Client: What surface of the E11 protein does this minibinder cover?

The target sequence is: MAQDYYANKYGIQLEEFLIWGSEWDLKFWKYNFTTGQGFALTNALKYTVRAGKKPDEPYEKDMGKYNDYIDMAVKMGFERSEAEDWVALQKSIFEEFKGKKAEIEELEKRKEMKENDEIRRL

The starting binder is: GEERKRRIAYEAVRLIRELARETGNDIYEDAADLVDDVAEAPGSPSARLIFRQVAGVLSEHVRRGYLNREDERIAEEIIALLRELLAS

Computed backbone of the complex, before any changes:
């Protein structure tokens, strides 16, 4: 999947986000999706990320696949607006995702802030 | 270890793409692409999530009788590989 049509505005591949995105993992684990719901929503994300960008693939065809996977999630018990909103949220988080290195640096900053806050309370 | 898991993940990708060719079902190409996306880090929580998703979909399709006998054999092999990844 290492293709231009899966890159965000920083050039980060969607597959790196799927592996290393802590906000992606956190929200997935929080929703307690069934395996079928997870499959459908993950694919819906991929298609909306690439829609209109893949050579020789019409935007409408990719958005058709997006809608097919949203339909699948709805058949499995999701409200349509919730499925669409969740996918749109993940897409927006992905567009701001700066990669594995930046994610690690952000986690280290959060640890430093927590440690400093504890020191102030002593 | 991790190299062994990578080999298993990429073997699963190969078999899922074979299943896609045999059935003409785009769902299996999408499943193969998902496994391929995480195959370099098969021990990651996100990879484990993807392996469960794909194994679940294939198990459901076998249960529902969507596949002929030969394609069921391919699907069961894929499920076994994904379960092996999940067990480690």
């Amino acid at each position: 999947m290492a293709q231009d049509y899966y890159a965000n505005k920083y050039g980060i591949q969607l597959e790196e986000f799927l592996i290393w995105g802590s906000e992606w993992d956190l929200k997935f684990w929080k929703y307690n999706f069934t395996t079928g719901q997870g499959f459908a929503l993950t694919n819906a994300l991929k298609y909306t990320v690439r829609a209109g960008k893949k050579p020789d693939e019409p935007y409408e065809k990719d958005m058709g696949k997006y809608n097919d996977y949203i339909d699948m999630a709805v058949k499995m018990g999701f409200e349509r607006s919730e499925a669409e909103d969740w996918v749109a949220l993940q897409k927006s988080i992905f567009e701001e995702f700066k990669g594995k290195k930046a994610e690690i640096e952000e986690l280290e900053k959060r640890k430093e802030m927590k440690e400093n806050d504890e020191i102030r309370r002593l | 270890g991790e190299e062994r898991k990578r080999r298993i993940a990429y073997e699963a990708v190969r078999l899922i793409r074979e299943l896609a060719r045999e059935t003409g079902n785009d769902i299996y190409e999408d499943a193969a692409d998902l496994v391929d996306d995480v195959a370099e880090a098969p021990g990651s929580p996100s990879a484990r999530l993807i392996f469960r998703q794909v194994a679940g979909v294939l198990s459901e399709h076998v249960r529902r009788g969507y596949l002929n006998r030969e394609d069921e054999r391919i699907a069961e092999e894929i499920i076994a590989l994904l379960r092996e990844l999940l067990a480690s």

Consultant: A mostly helical face. Binder helices 2 and 3 lie across target F39 and I19, with charged and polar target residues such as E15, K46, Y47 and K65 alongside. Every structure and every effect on binding here is computed by prediction, not measured.

Client: Take that binder as the parent. What about L34Q with D37E, in helix 2?

Consultant: L34 rests against target F39, T42 and N43, while D37 pairs with target K46 but sits near the similarly charged E15. The modelled interaction gets far weaker, with no reliable pose. Burying a polar amide may be costly, though either substitution could be responsible.

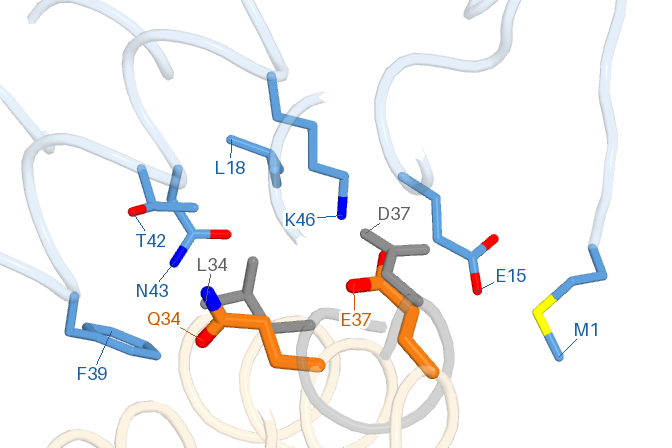
L34Q and D37E near target E15, F39, T42, N43 and K46, with old side chains gray, new ones orange and target residues blue. Dashes in these pictures mark polar contacts in a single prediction; the text goes by what most predictions agree on, which may be fewer bonds.

Client: And I27V with I50E?

Consultant: I27, in helix 2, touches target F39 and M72; I50, in helix 3, grazes target T42. This mutant is inferior by the score, and its placement is uncertain. Valine offers less hydrophobic surface and glutamate may bury a charge, so both are suspects.

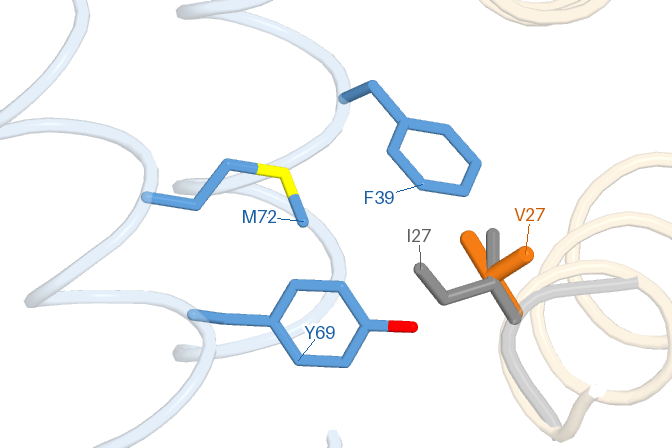
I27V overlaid on the parent's pose, with target F39, Y69 and M72.

Client: What does V57A do?

Consultant: V57 meets target F39 from helix 3. Alanine weakens the modelled interaction. The binder sits differently, with A57 against target F28 and its backbone hydrogen bonded to target N32. Valine's branches probably help hold the original arrangement.

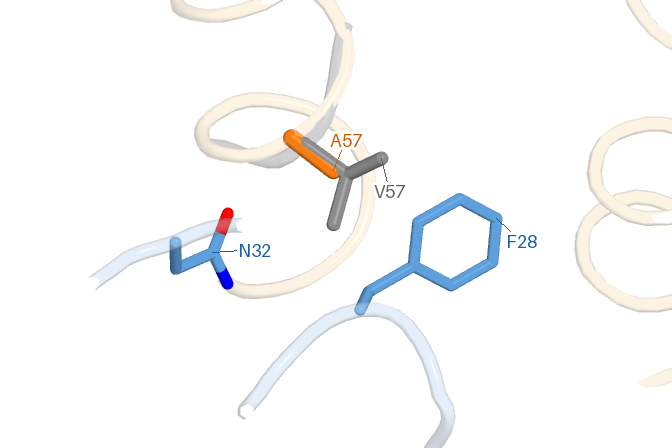
V57A with target F28 and N32, the old binder overlaid on the new pose.

Client: How about D33E?

Consultant: D33, in helix 2, only brushes target K46. The score is essentially unchanged, so the parent stays. The longer glutamate forms a salt bridge with K46 and a hydrogen bond to target Y6, while binder S46 swaps target D25 for S22. Exposed polar contacts may gain little over contact with water.

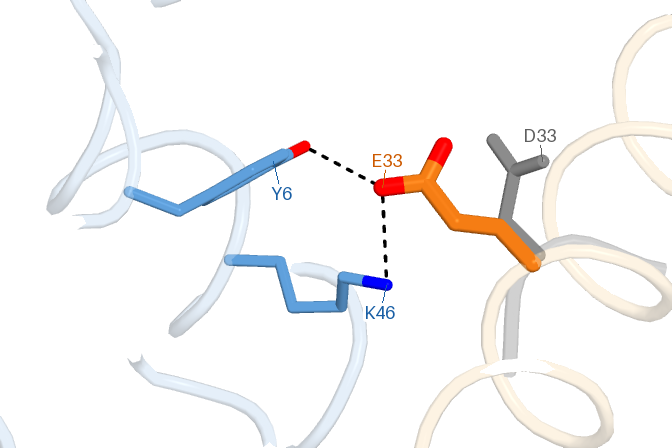
D33E with target Y6 and K46.

Client: And D36A, further along that helix?

Consultant: D36 makes marginal contact with target M1. The modelled interaction gets weaker. Alanine has no lasting partner, and binder S46 loses its hydrogen bond to target D25, but these contacts don't clearly explain the decline.

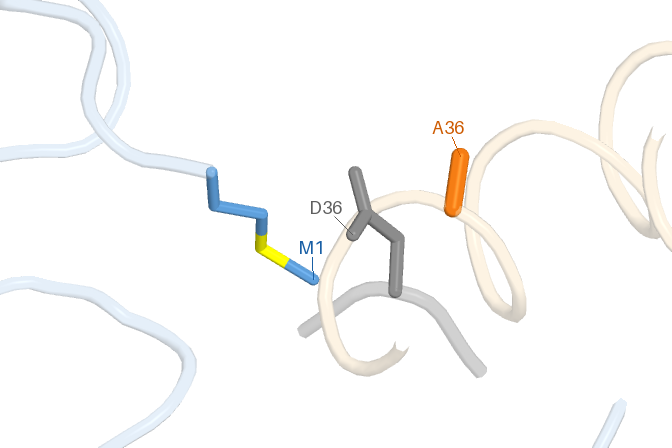
D36A with target M1.

Client: What happens with P45R and L49M in helix 3?

Consultant: P45 has no consistent target contact, and L49 leans on target F28. The mutant is superior by the score and becomes the parent. R45 skims target S22 and L26, and M49 lies against target W29. Flexible methionine plausibly suits that aromatic ring, but the credit belongs to the pair.

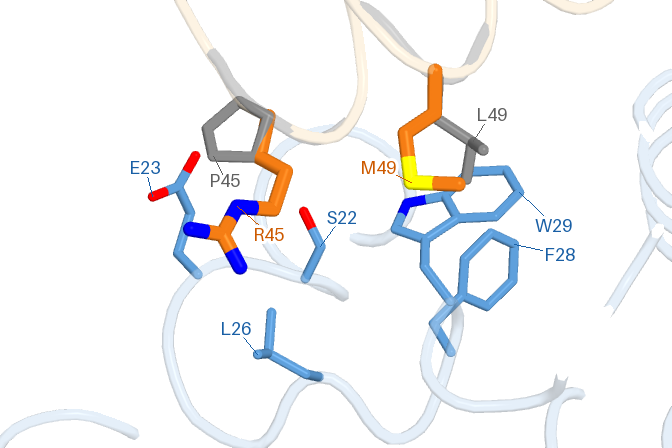
L49M and P45R with target S22, L26, F28 and W29.

Client: What about D30T with V54F?

Consultant: D30, in helix 2, hydrogen bonds to target Y47 and Y69 and forms a salt bridge with target K65. V54, in helix 3, touches target F39. The modelled interaction weakens sharply, leaving no trustworthy pose. Threonine lacks the charge for that network, and phenylalanine may also crowd F39.

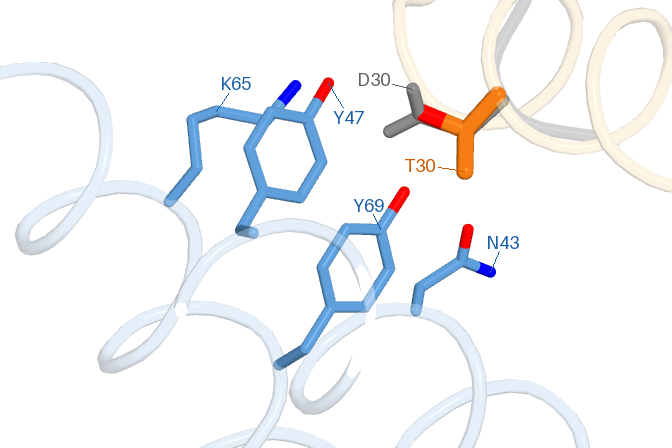
D30T overlaid on the parent's pose, with target N43, Y47, K65 and Y69.

Client: And Q53Y?

Consultant: Q53 lies in helix 3, over target T35, G38 and F39. By the score, tyrosine is inferior. It covers the same residues, so the contacts offer no explanation.

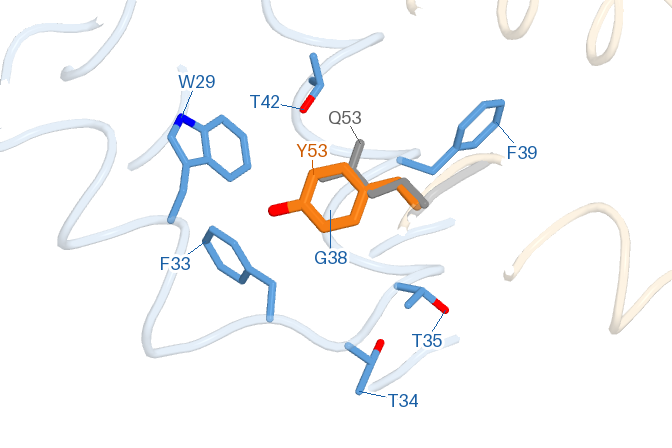
Q53Y with target T35, G38, F39 and their neighbors.

Client: How does I27W fare?

Consultant: In this parent, I27 sits against target F39. The modelled interaction becomes much weaker, and no dependable pose emerges. Tryptophan is probably too bulky; together with the valine mutant, this suggests a site that fits isoleucine closely.

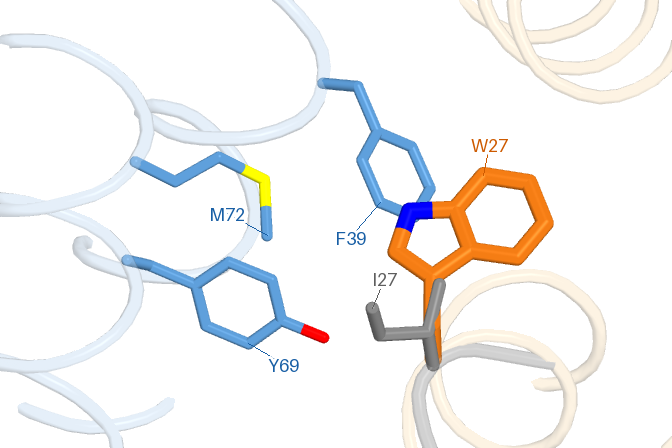
I27W overlaid on the parent's pose, with target F39, Y69 and M72.

Client: What of D37N with M49Q?

Consultant: D37 still lies between target E15 and K46, and M49 touches target W29. The pair comes out inferior by the score. Both amides keep their packing partners, and K46 now pairs with binder D30 and D33 instead. Polar glutamine may suit W29 less well, though asparagine could contribute too.

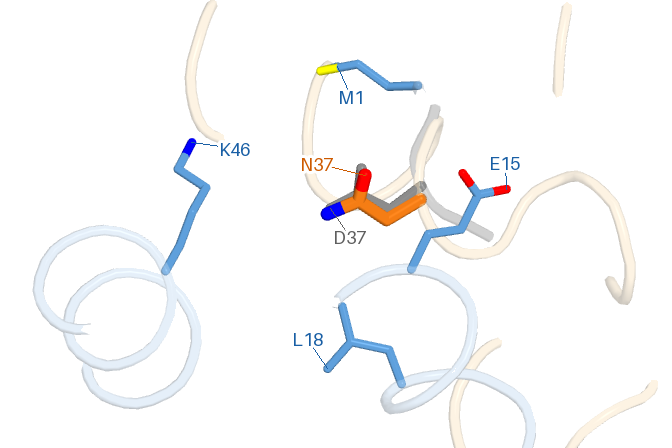
D37N with target M1, E15, L18 and K46.

Client: And D37A?

Consultant: That removes the same aspartate, with its attraction to target K46 and repulsion from E15. The modelled interaction gets stronger, making this the parent. A37 nestles against target M1 and E15, binder D30 and D33 both pair with K46, and binder D36 hydrogen bonds to M1's backbone. Charge relief probably helps, but the asparagine mutant had that too, so small size may also matter.

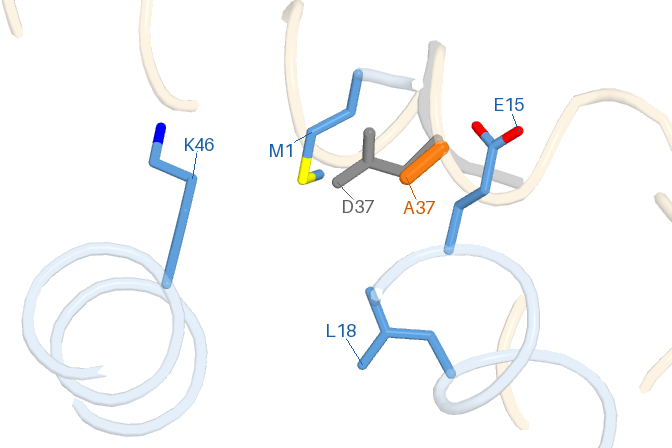
D37A with target M1, E15, L18 and K46.

Client: What about D30V with A37E?

Consultant: D30 now links target K46, K65, Y47 and Y69, while A37 touches target M1 and E15. This mutant is far inferior by the score, with no credible pose. Valine cannot make those polar bonds, and glutamate returns negative charge beside E15; both plausibly hurt.

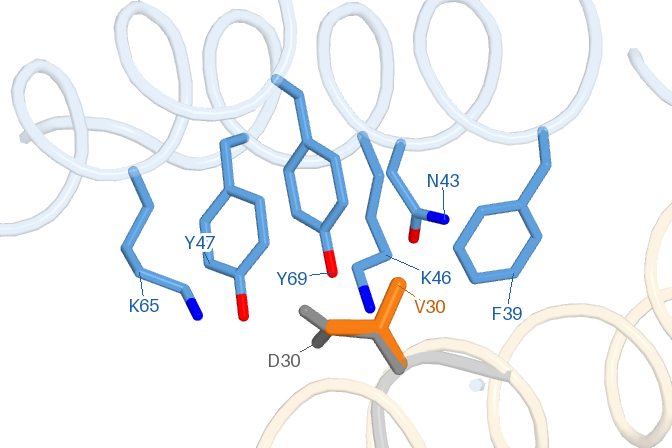
D30V overlaid on the parent's pose, with target K46, Y47, K65 and Y69.

Client: And D30P with R52T?

Consultant: D30 holds that same network, whereas R52, in helix 3, just reaches target T35. The modelled interaction is greatly weakened and the placement unresolved. Proline removes the carboxylate and may distort helix 2, making it the likelier cause, though R52T is not assessed alone.

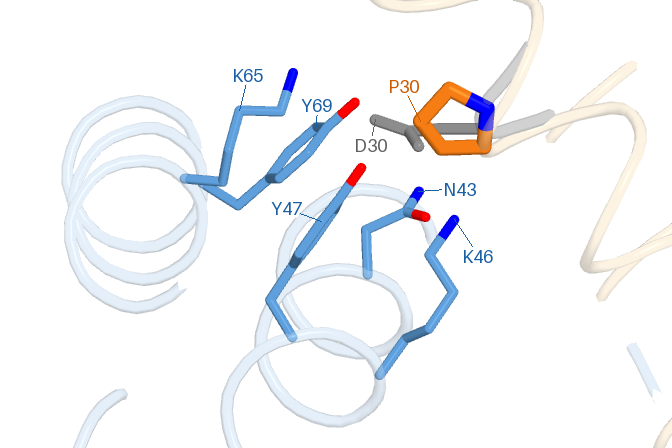
D30P overlaid on the parent's pose, with target K46, Y47, K65 and Y69.

Client: How about D33P with A37W?

Consultant: D33 forms a salt bridge with target K46, and A37 sits by target M1 and E15. The result is heavily inferior by the score, without a convincing pose. Proline could disrupt the helix, and tryptophan could overfill alanine's space.

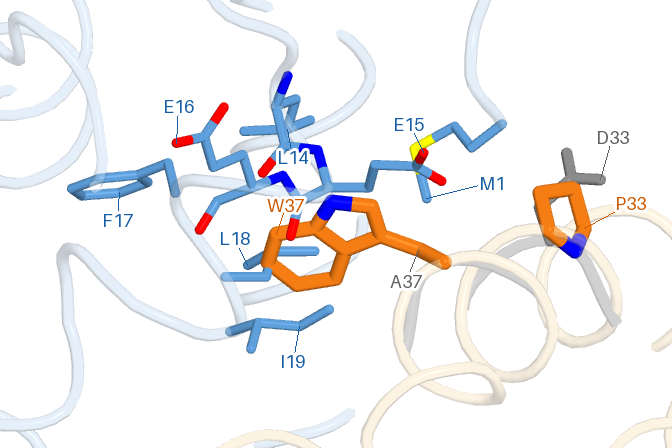
A37W and D33P overlaid on the parent's pose, with target M1, E15, L18 and I19.

Client: What do L34M and G56A do?

Consultant: L34 contacts target F39, T42 and N43; G56, in helix 3, lightly meets target T35. The modelled interaction gets much weaker. M34 keeps leucine's partners, A56 has no stable contact, binder D30 picks up target N43, and binder A37 loses M1. Leucine's branched shape may matter, but these small shifts hardly account for the drop.

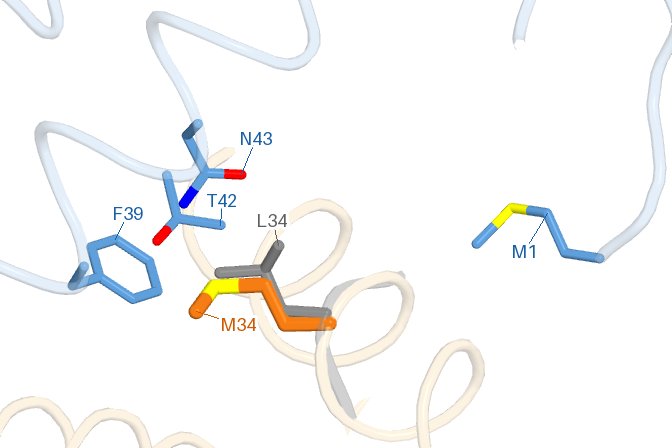
L34M with target M1, F39, T42 and N43.

Client: And S46G with Q53Y?

Consultant: Binder S46, in helix 3, hydrogen bonds to target S22 and the backbone of L18. Q53 covers target T35, G38 and F39 and bonds to G38's backbone. The mutant is superior by the score and replaces the parent. G46 only skirts target L18 and I19, while Y53 keeps the packing without the hydrogen bond. Tyrosine alone was inferior in an earlier parent, so glycine, or the D37A acquired since, may let the ring settle better.

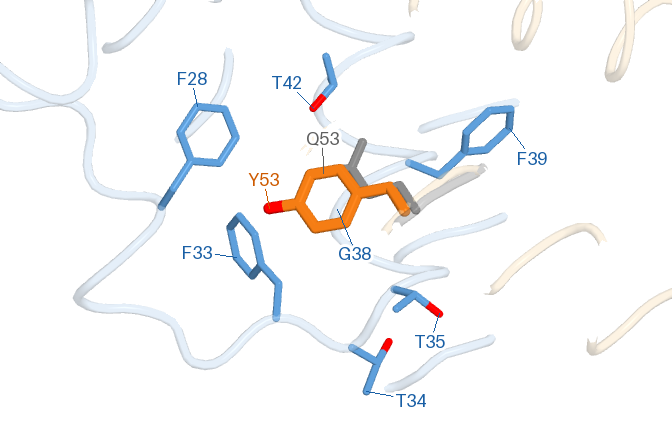
Q53Y with target T35, G38, F39 and their neighbors.

Client: Which design is best overall?

Consultant: That one, carrying D37A, P45R, S46G, L49M and Q53Y. It is far superior to the start by the score, and its interface is confidently predicted.

Its sequence is: GEERKRRIAYEAVRLIRELARETGNDIYEDAADLVDAVAEAPGSRGARMIFRYVAGVLSEHVRRGYLNREDERIAEEIIALLRELLAS

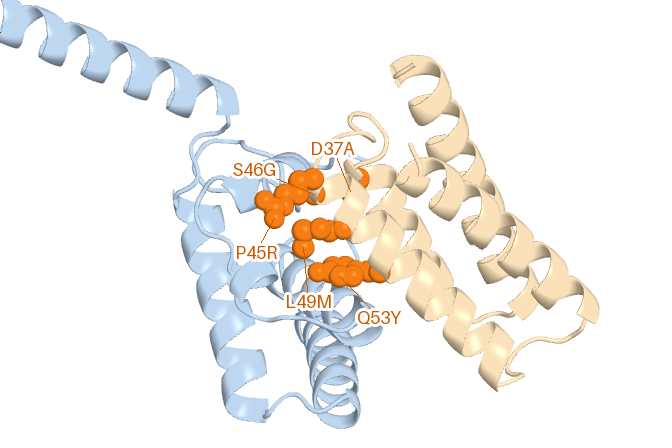
The whole final complex, with the target pale blue, the binder pale orange and side chains that differ from the start as orange spheres.

Client: So what does this target want from a binder?

Consultant: The predictions favor a closely fitted hydrophobic cluster around target F39, made by binder I27, A31, L34, V54 and V57, with binder V38 and A41 covering target I19. Binder Y53 lies over target T35, G38 and F39, but is favored only in a design also carrying G46 and A37. R45 and M49 are favored as a pair.

On the polar side, they favor aspartate at binder position 30, reaching target K46, K65, Y47 and Y69, although every replacement there came with another substitution. Position 33 accepts either acid for K46, position 36 prefers aspartate to alanine, and position 37 does best with a small, neutral side chain.

They argue against resizing or adding polarity to the cluster around F39, placing negative charge or bulk beside target E15, and putting proline inside helix 2.